# A nanobody against a Lahexavirus thioredoxin domain

The surface covered by this nanobody, on a thioredoxin domain-containing protein from Lahexavirus, consisted of several neighbouring loops and the flanks of the adjoining helices. It offered exposed backbone, nonpolar side chains and scattered charges. The structures and outcomes described here are unverified predictions from a model, not measurements.

Target sequence: MTNVKFFTAAWCVNCKNIKPVVEQYANVEYVDIDTEAGMEAASKLGIRGIPTLVKEDGEKISGANIHKVKEFLGVM

Starting nanobody: EVQLVESGGGLVQAGGSLRLSCAASGFTSLILKRTWYRQAPGKEREWVAAIYRDGSIDYADSVKGRFTISRDNSKNTVYLQMNSLKPEDTAVYYCNVAIPLNPDYYRWYWGQGTQVTVSS

Here is the predicted structure of the unmutated complex.
């Protein structure tokens, strides 16, 4: 299964919407951008929005379109 | 274009007060979260205070009881009232706002910062 970092926050409805799909098809490390460490991690990767998924190879996708998320995870 | 303009920084003696402002423009959506950060020379950027769309507020322990975050939604402006200032509060203060960019993505934006210098 693909390993991903999932940049998220508690107030992010769109993050909640994709979470079940991401967890179904990937091993997830959550990064909370409402923490200092999480915002710093986002800054270092050039991430300026959520939801954002990052693979181990640095490839990333943003947004909550389920079709695109599944495609990113190799399902579609 | 989204723009954030901080103001209100300056030089103040220890024990003094300053009020920072951050005015946001260039968008039509509601702001979901407003956050103040600060960065002292040679240090990592530090979270200070946040106010959410629903009005809930959080503070870093180091500023609790001395700083007050507030907002004016009609002006898309967030404020930071800083009282009982200490030399350790010396930093560039940045505002950060999170807004919906489109229906499935939330983006945050940074201001350029305003310098606060507290002399002993």
């Amino acid at each position: 299964m693909t390993n991903v970092k999932f940049f998220t926050a508690a107030w992010c409805v769109n993050c909640k919407n994709i979470k079940p799909v991401v967890e179904q098809y990937a091993n997830v490390e959550y990064v909370d951008i409402d923490t200092e460490a999480g915002m710093e991690a986002a800054s270092k990767l050039g991430i300026r929005g959520i939801p954002t998924l990052v693979k181990e190879d640095g490839e990333k996708i943003s947004g909550a379109n389920i079709h695109k998320v599944k495609e990113f995870l190799g399902v579609m | 274009e989204v723009q954030l303009v901080e103001s209100g920084g300056g030089l103040v003696q220890a024990g003094g007060s300053l009020r920072l402002s951050c005015a946001a423009s260039g968008f039509t959506s509601l702001i979901l979260k407003r956050t103040w950060y600060r960065q002292a020379p040679g240090k990592e950027r530090e979270w200070v205070a946040a106010i959410y769309r629903d009005g809930s507020i959080d503070y870093a322990d180091s500023v609790k009881g001395r700083f007050t975050i507030s907002r004016d939604n009609s002006k898309n402006t967030v404020y930071l009232q800083m009282n009982s200032l200490k030399p350790e509060d010396t930093a560039v203060y940045y505002c950060n706002v999170a807004i919906p960019l489109n229906p499935d993505y939330y983006r945050w934006y940074w201001g350029q910062g305003t310098q606060v210098t507290v002399s002993s």

Residues are numbered sequentially along each chain, without an antibody numbering scheme. The binder's CDR3 loop ran along target residues Arg48 to Ile50 and reached target Ala64, while all three CDRs met target Trp11. Each variant was made from, and compared with, the best design up to that point, called the parent sequence.

## 1. Asp58→Lys

Binder Asp58, in CDR2, had no lasting contact with the target. In the Lys58 variant, the predicted bond was stronger than in the parent sequence, and the replacement was kept. The lysine also stayed clear, although binder Tyr52 gained a hydrogen bond to target Asp34. The charge reversal may have suited nearby target acids such as Asp34 and Glu36.

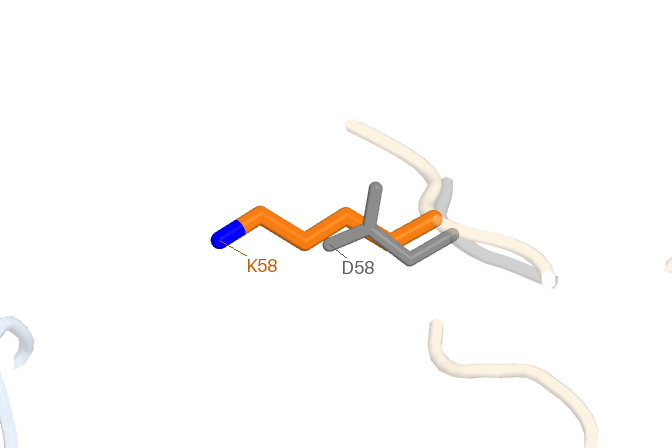
Asp58→Lys, with the old side chain gray and the new one orange; target residues, blue in the close-ups, are too distant to appear here. Each close-up shows one of several predicted models, with close polar atoms joined by dashes; only those that persist from model to model count as bonds in the text.

## 2. Arg53→Ser

Binder Arg53, also in CDR2, did not engage the target. Under this replacement, predicted affinity held roughly steady, and the parent sequence stayed. Serine made no contact either. Binder Tyr52 lost its hydrogen bond to target Asp34, suggesting that this bond alone counted for little.

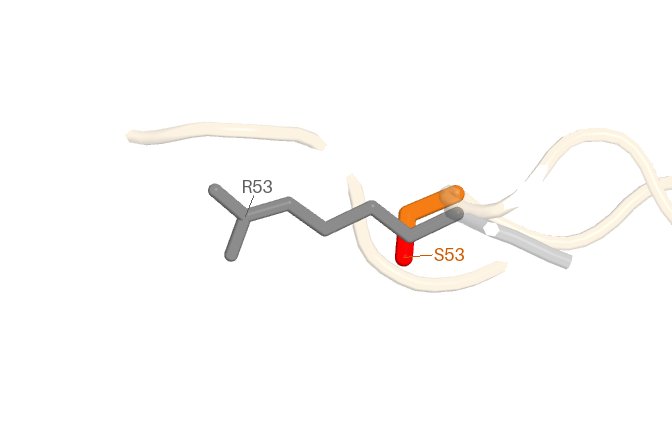
Arg53→Ser, with no target residue near enough to draw.

## 3. Leu32→Ser + Asp104→Ser + Tyr106→Trp

Binder Leu32 in CDR1 and Tyr106 in CDR3 lay against target Trp11, with Tyr106 also touching target Cys12, Asn14 and Ile50. Binder Asp104 hydrogen-bonded to target Asn14 and Ala64. Relative to the parent sequence, these replacements greatly weakened the modelled association. Ser32 lost contact, Ser104 held only target Ala64, and Trp106 kept only target Trp11 and a backbone bond to Ile50. Any of these losses could have contributed.

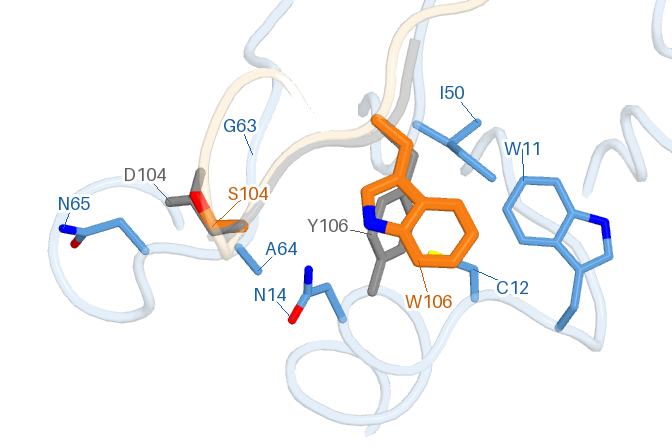
Tyr106→Trp and Asp104→Ser beside target Trp11, Asn14, Ile50 and Ala64.

## 4. Leu32→Pro + Tyr52→Gly + Tyr106→His

All three original binder residues touched target Trp11. With these replacements, the binder's predicted hold loosened sharply. The model found no reliable placement, so new contacts could not be read. Disturbing several sides of the target's indole at once was a plausible cause.

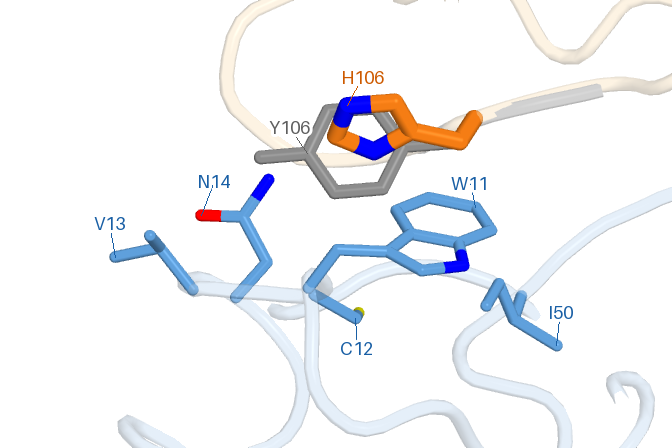
Tyr106→His near target Trp11, Cys12, Asn14 and Ile50.

## 5. Lys33→Arg + Ala98→Pro + Arg107→Ser

Binder Lys33 and Ala98 flanked target Trp11, and Lys33 formed a salt bridge with target Asp34. Binder Arg107 rested against the like-charged target Arg48. In this variant, the computed bond was weaker. Arg33 and Pro98 preserved their predecessors' contacts, and Ser107 hydrogen-bonded to the backbone of target Arg48. However, binder Tyr106 lost its packing with target Asn14 and Ile50, perhaps because CDR3 had shifted.

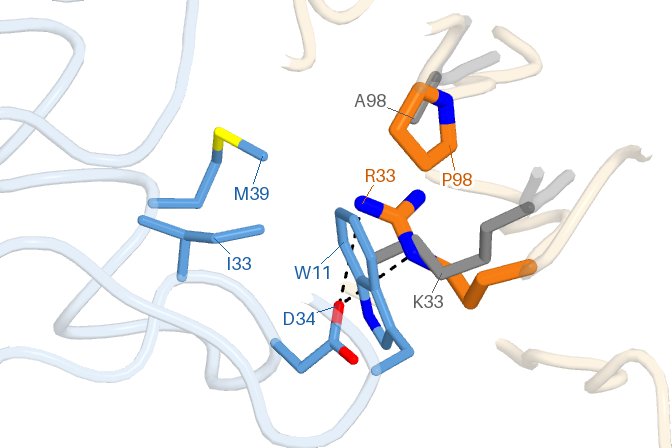
Lys33→Arg and Ala98→Pro near target Trp11, Ile33, Asp34 and Met39.

## 6. Tyr52→Leu + Tyr105→Thr + Tyr106→Trp

Binder Tyr52 and Tyr106 bordered target Trp11, while Tyr105 covered target Gly49, Ile50, Ser62 and Gly63. Under these replacements, predicted affinity fell steeply. Leu52 could not hydrogen-bond to target Asp34, Thr105 merely grazed the surface, and Trp106 touched target Val13 but no longer Asn14. Losing a flat ring over the target's exposed glycines probably added to the cost.

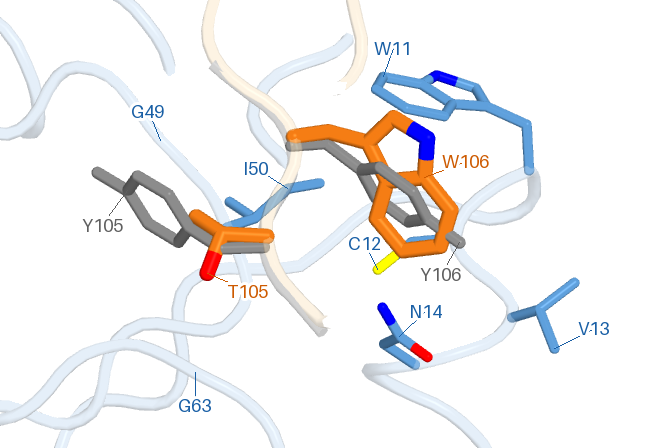
Tyr106→Trp and Tyr105→Thr near target Trp11, Val13, Gly49 and Ile50.

## 7. Tyr52→Arg + Pro103→His + Tyr105→Phe

Binder Tyr52 touched target Trp11 and Asp34, the backbone of binder Pro103 bonded to target Asn14, and binder Tyr105 bonded to the backbone of target Gly49. Relative to the parent sequence, the changes weakened the predicted association. His103 kept the backbone bond, and Phe105 kept the ring's packing without its hydrogen bond. Arg52 left target Trp11 for a salt bridge with Asp34, possibly a poor exchange.

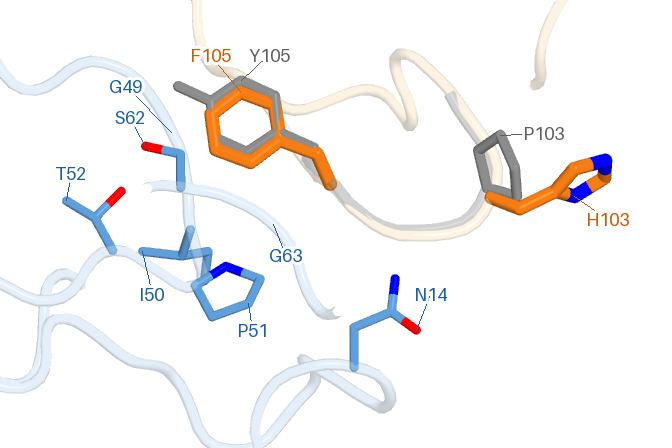
Tyr105→Phe and Pro103→His near target Asn14, Gly49, Ile50 and Gly63.

## 8. Trp108→Asn

Binder Trp108, in CDR3, occupied a largely nonpolar site formed by target Ile33, Met39, Ala42 and Ile47 to Ile50, and paired backbones with target Arg48. With asparagine, the predicted hold loosened drastically, and no dependable pose emerged. This single replacement marked Trp108 as a likely anchor, since a small polar amide could hardly fill the indole's place.

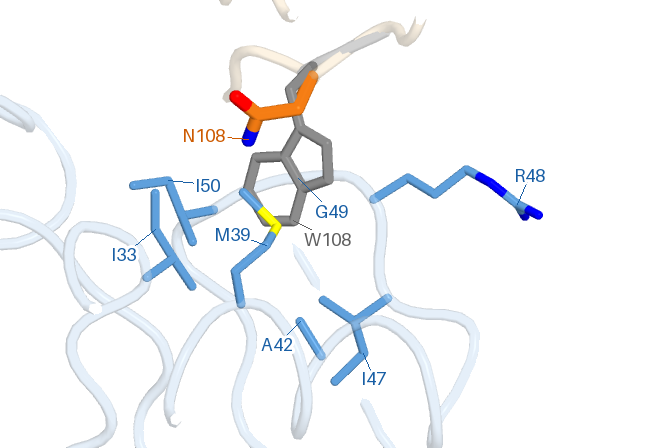
Trp108→Asn, overlaid on the parent's pose, among target Ile33, Met39, Ala42 and Ile47 to Ile50.

## 9. Leu32→Trp + Lys33→Tyr + Trp108→His

Binder Leu32 and Lys33 touched target Trp11, Lys33 paired with target Asp34, and binder Trp108 filled its nonpolar site. In this variant, the modelled bond was far weaker, and the binder's position was uncertain. Tyrosine could not form the salt bridge and histidine was smaller and more polar than tryptophan, but their effects were not separated.

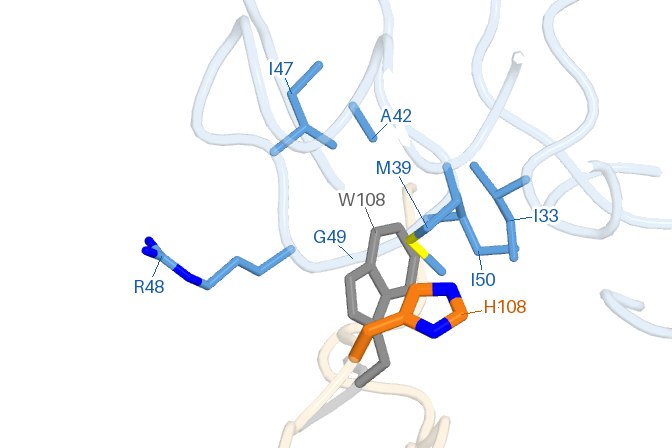
Trp108→His, overlaid on the parent's pose, near target Ile33, Met39 and Ile50.

## 10. Tyr52→Trp + Tyr106→His + Trp108→Tyr

These replacements exchanged the binder's two rings beside target Trp11 and its ring beside target Met39. Under them, expected affinity dropped a long way. Trp52 lacked the bond to target Asp34, His106 lost target Asn14, and Tyr108 no longer reached target Ala42 or Ile47. Aromatic character alone apparently did not ensure a fit.

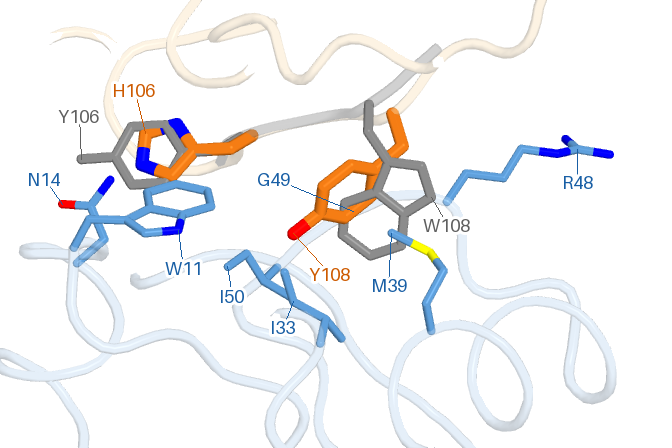
Trp108→Tyr and Tyr106→His near target Trp11, Ile33, Met39 and Ile50.

## 11. Leu32→Glu + Ile57→Lys + Tyr105→Phe

Binder Leu32 touched target Trp11, Ile57 in CDR2 was free of the target, and Tyr105 bonded to the backbone of target Gly49. Relative to the parent sequence, the replacements strengthened the predicted association, and all three were carried forward. Glu32 still met target Trp11, Lys57 made no contact, and Phe105 covered just target Gly49 and Ile50. Binder Asp104 gained a bond to the backbone of target Asn65, while Pro103 lost its bond to target Asn14. These mixed changes did not explain the gain.

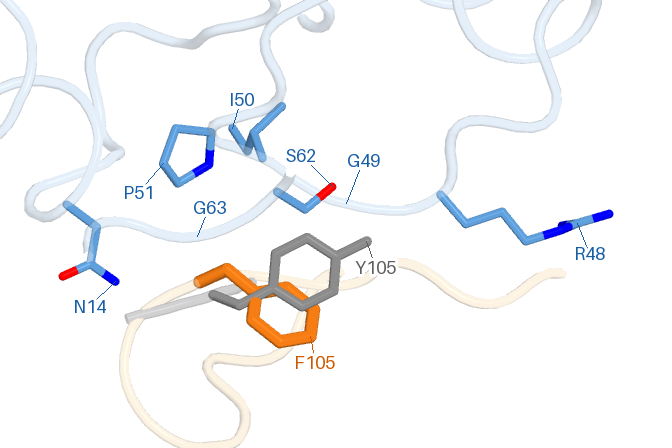
Tyr105→Phe near target Gly49, Ile50, Ser62 and Gly63.

## 12. Phe105→Tyr + Tyr106→Trp + Arg107→Pro

These consecutive binder residues touched target Gly49 and Ile50, Trp11 and Cys12, and Arg48, respectively. With the replacements, the computed hold loosened greatly. Tyr105 regained its hydrogen bond and Trp106 reached target Val13, but Pro107 only brushed the surface. Binder Asp104 lost its side-chain bonds to target Ala64 and Asn65, suggesting a displaced loop.

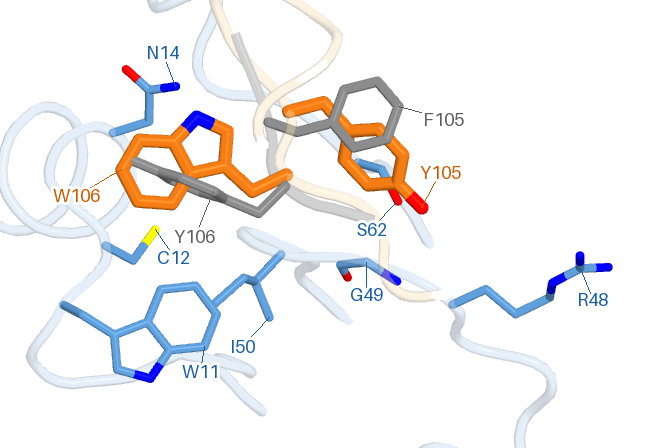
Phe105→Tyr and Tyr106→Trp near target Trp11, Cys12, Gly49 and Ile50.

## 13. Asn102→Thr

Binder Asn102, in CDR3, had no regular partner on the target. In the Thr102 variant, the predicted bond was about as strong as before, and the parent sequence stayed. Threonine likewise made no contact, which probably explained the tolerance.

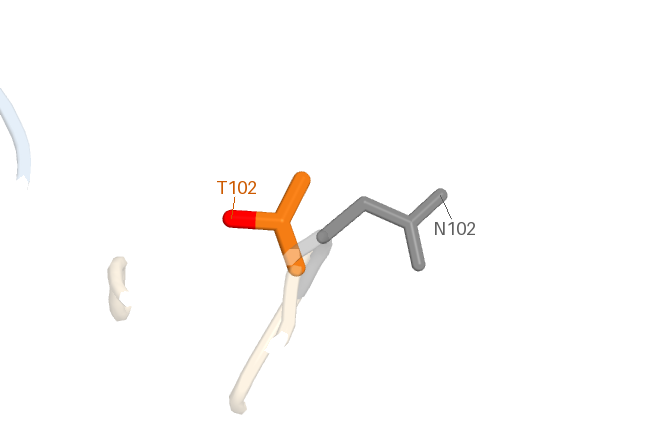
Asn102→Thr, with no target residue within drawing range.

## 14. Tyr52→Phe + Asn96→Phe + Asp104→Tyr

Binder Tyr52 bonded to target Asp34, Asn96 grazed target Met39, and the carboxylate of Asp104 bonded to the backbone of target Ala64 and Asn65. Under these replacements, predicted affinity went down. Phe96 settled against target Met39, but Phe52 and Tyr104 lacked those side-chain bonds, and binder framework residue Trp47 lost target Glu36. The added packing apparently did not repay the losses.

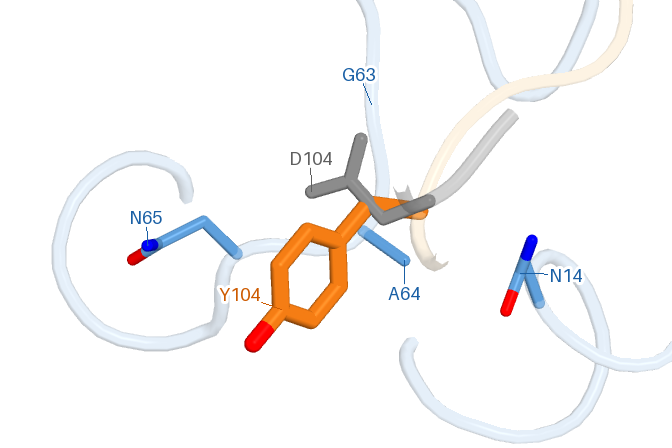
Asp104→Tyr beside target Asn14, Gly63, Ala64 and Asn65.

## 15. Tyr106→Trp

Binder Tyr106 lay against target Trp11 and Cys12 and paired backbones with target Ile50. Relative to the parent sequence, tryptophan alone greatly weakened the modelled association. The same contacts persisted, so they did not explain the result. The larger indole may have fitted poorly, which could also have burdened the earlier Trp106 variants.

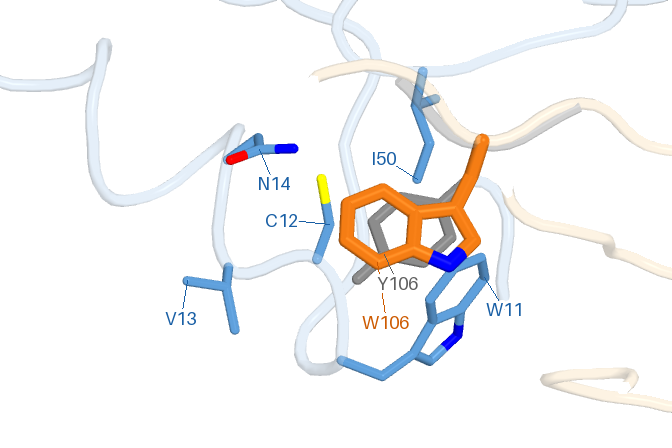
Tyr106→Trp near target Trp11, Cys12, Val13, Asn14 and Ile50.

## 16. Tyr106→Ile

The binder's tyrosine beside target Trp11 and Cys12 was next exchanged for a branched aliphatic residue. With isoleucine, the predicted hold was essentially unchanged, and the parent sequence stayed. Ile106 kept both contacts and the backbone bond to target Ile50, so a ring seemed unnecessary here.

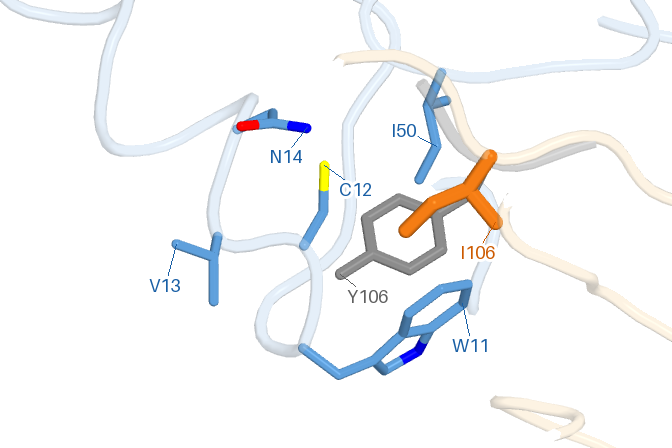
Tyr106→Ile near target Trp11, Cys12 and Ile50.

## 17. Tyr52→Phe + Pro100→Leu + Tyr106→Leu

Binder Tyr52 and Tyr106 bordered target Trp11, whereas Pro100 in CDR3 stood clear. In this variant, the expected bond was much weaker. Phe52 lost the bond to target Asp34, Leu100 grazed target Asn14, and Leu106 exchanged target Cys12 for closer contact with Ile50. Binder Glu32 and Ala98 both left target Trp11, a possible source of the decline.

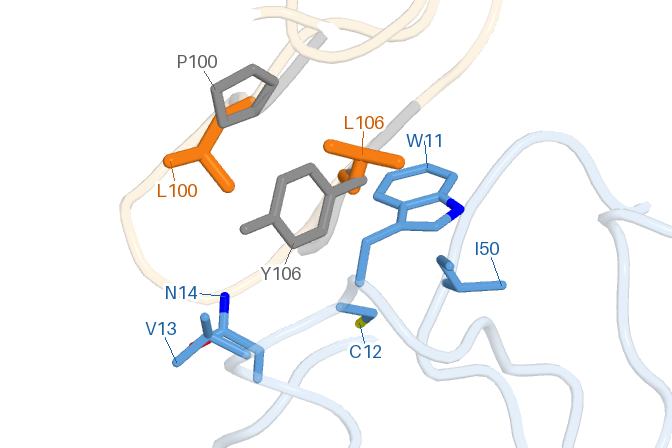
Tyr106→Leu and Pro100→Leu near target Trp11, Cys12, Asn14 and Ile50.

## 18. Ala98→Tyr + Phe105→Gly + Tyr106→Trp

Binder Ala98 and Tyr106 touched target Trp11, and Phe105 covered target Gly49 and Ile50. Under these replacements, computed affinity fell heavily. Tyr98 extended to target Ile33 and Met39, Gly105 made only faint contact, and Trp106 kept the tyrosine's partners. Trp106 had been costly alone, so the other replacements could not be judged.

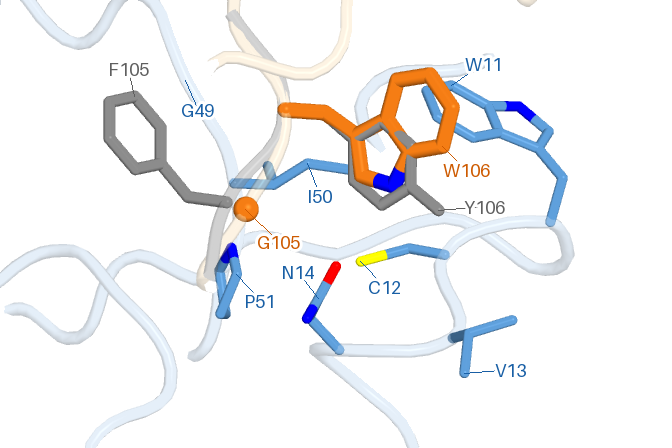
Tyr106→Trp and Phe105→Gly near target Trp11, Cys12, Gly49 and Ile50.

## 19. Leu30→Arg + Pro100→Leu + Tyr106→Ser

Binder Leu30 in CDR1 and Pro100 stood clear of the target, while Tyr106 touched target Trp11 and Cys12. Relative to the parent sequence, the replacements scarcely altered the predicted association and were not kept. Arg30 made no contact, Leu100 brushed target Asn14, and Ser106 retained target Trp11 and the backbone bond to Ile50. Position 106 seemed to tolerate a small side chain, unless the other changes compensated.

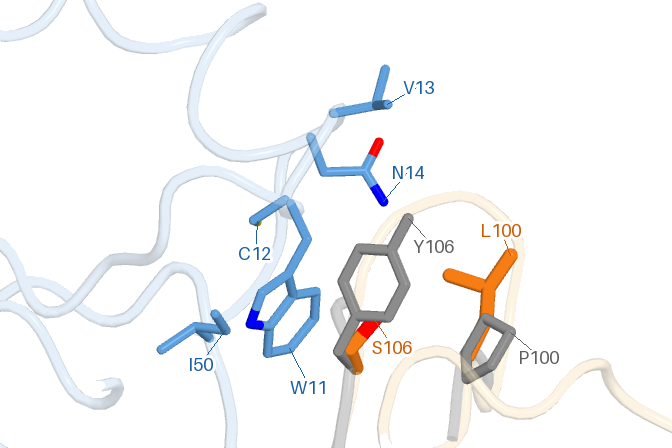
Tyr106→Ser and Pro100→Leu near target Trp11, Asn14 and Ile50.

## What the target favored

The best design was variant 11, carrying Leu32→Glu + Ile57→Lys + Asp58→Lys + Tyr105→Phe. Its interface was modelled confidently, and its predicted binding was far stronger than that of the starting nanobody.

Final sequence: EVQLVESGGGLVQAGGSLRLSCAASGFTSLIEKRTWYRQAPGKEREWVAAIYRDGSKKYADSVKGRFTISRDNSKNTVYLQMNSLKPEDTAVYYCNVAIPLNPDFYRWYWGQGTQVTVSS

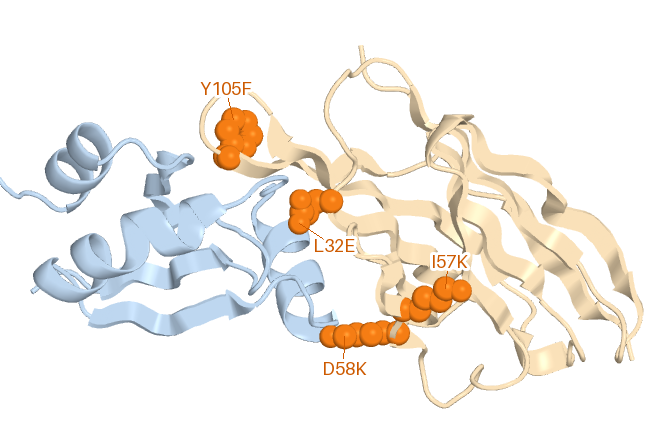
The final complex, with the target pale blue, the binder pale orange and the side chains that differ from the start as orange spheres.

The predictions favored a CDR3 that paired backbones with target Arg48, Ile50 and Ala64 and placed Trp108 in the nonpolar site around target Ile33, Met39 and Ile47. At binder position 105 they favored a flat ring over target Gly49 and Ile50, with no need for a hydroxyl, and at 104 an aspartate facing the backbone of target Ala64 and Asn65. Binder Lys33, Tyr52 and Ala98 surrounded target Trp11, the first two also engaging Asp34. Support for these choices, apart from Trp108, came from combined replacements. Binder position 106 accepted tyrosine or isoleucine, and lysine was preferred to aspartate at 58 despite making no direct contact.

The predictions argued most clearly against tryptophan at binder position 106 and a small polar residue at 108, and more tentatively against shrinking residue 105 or disturbing several contacts with target Trp11 at once.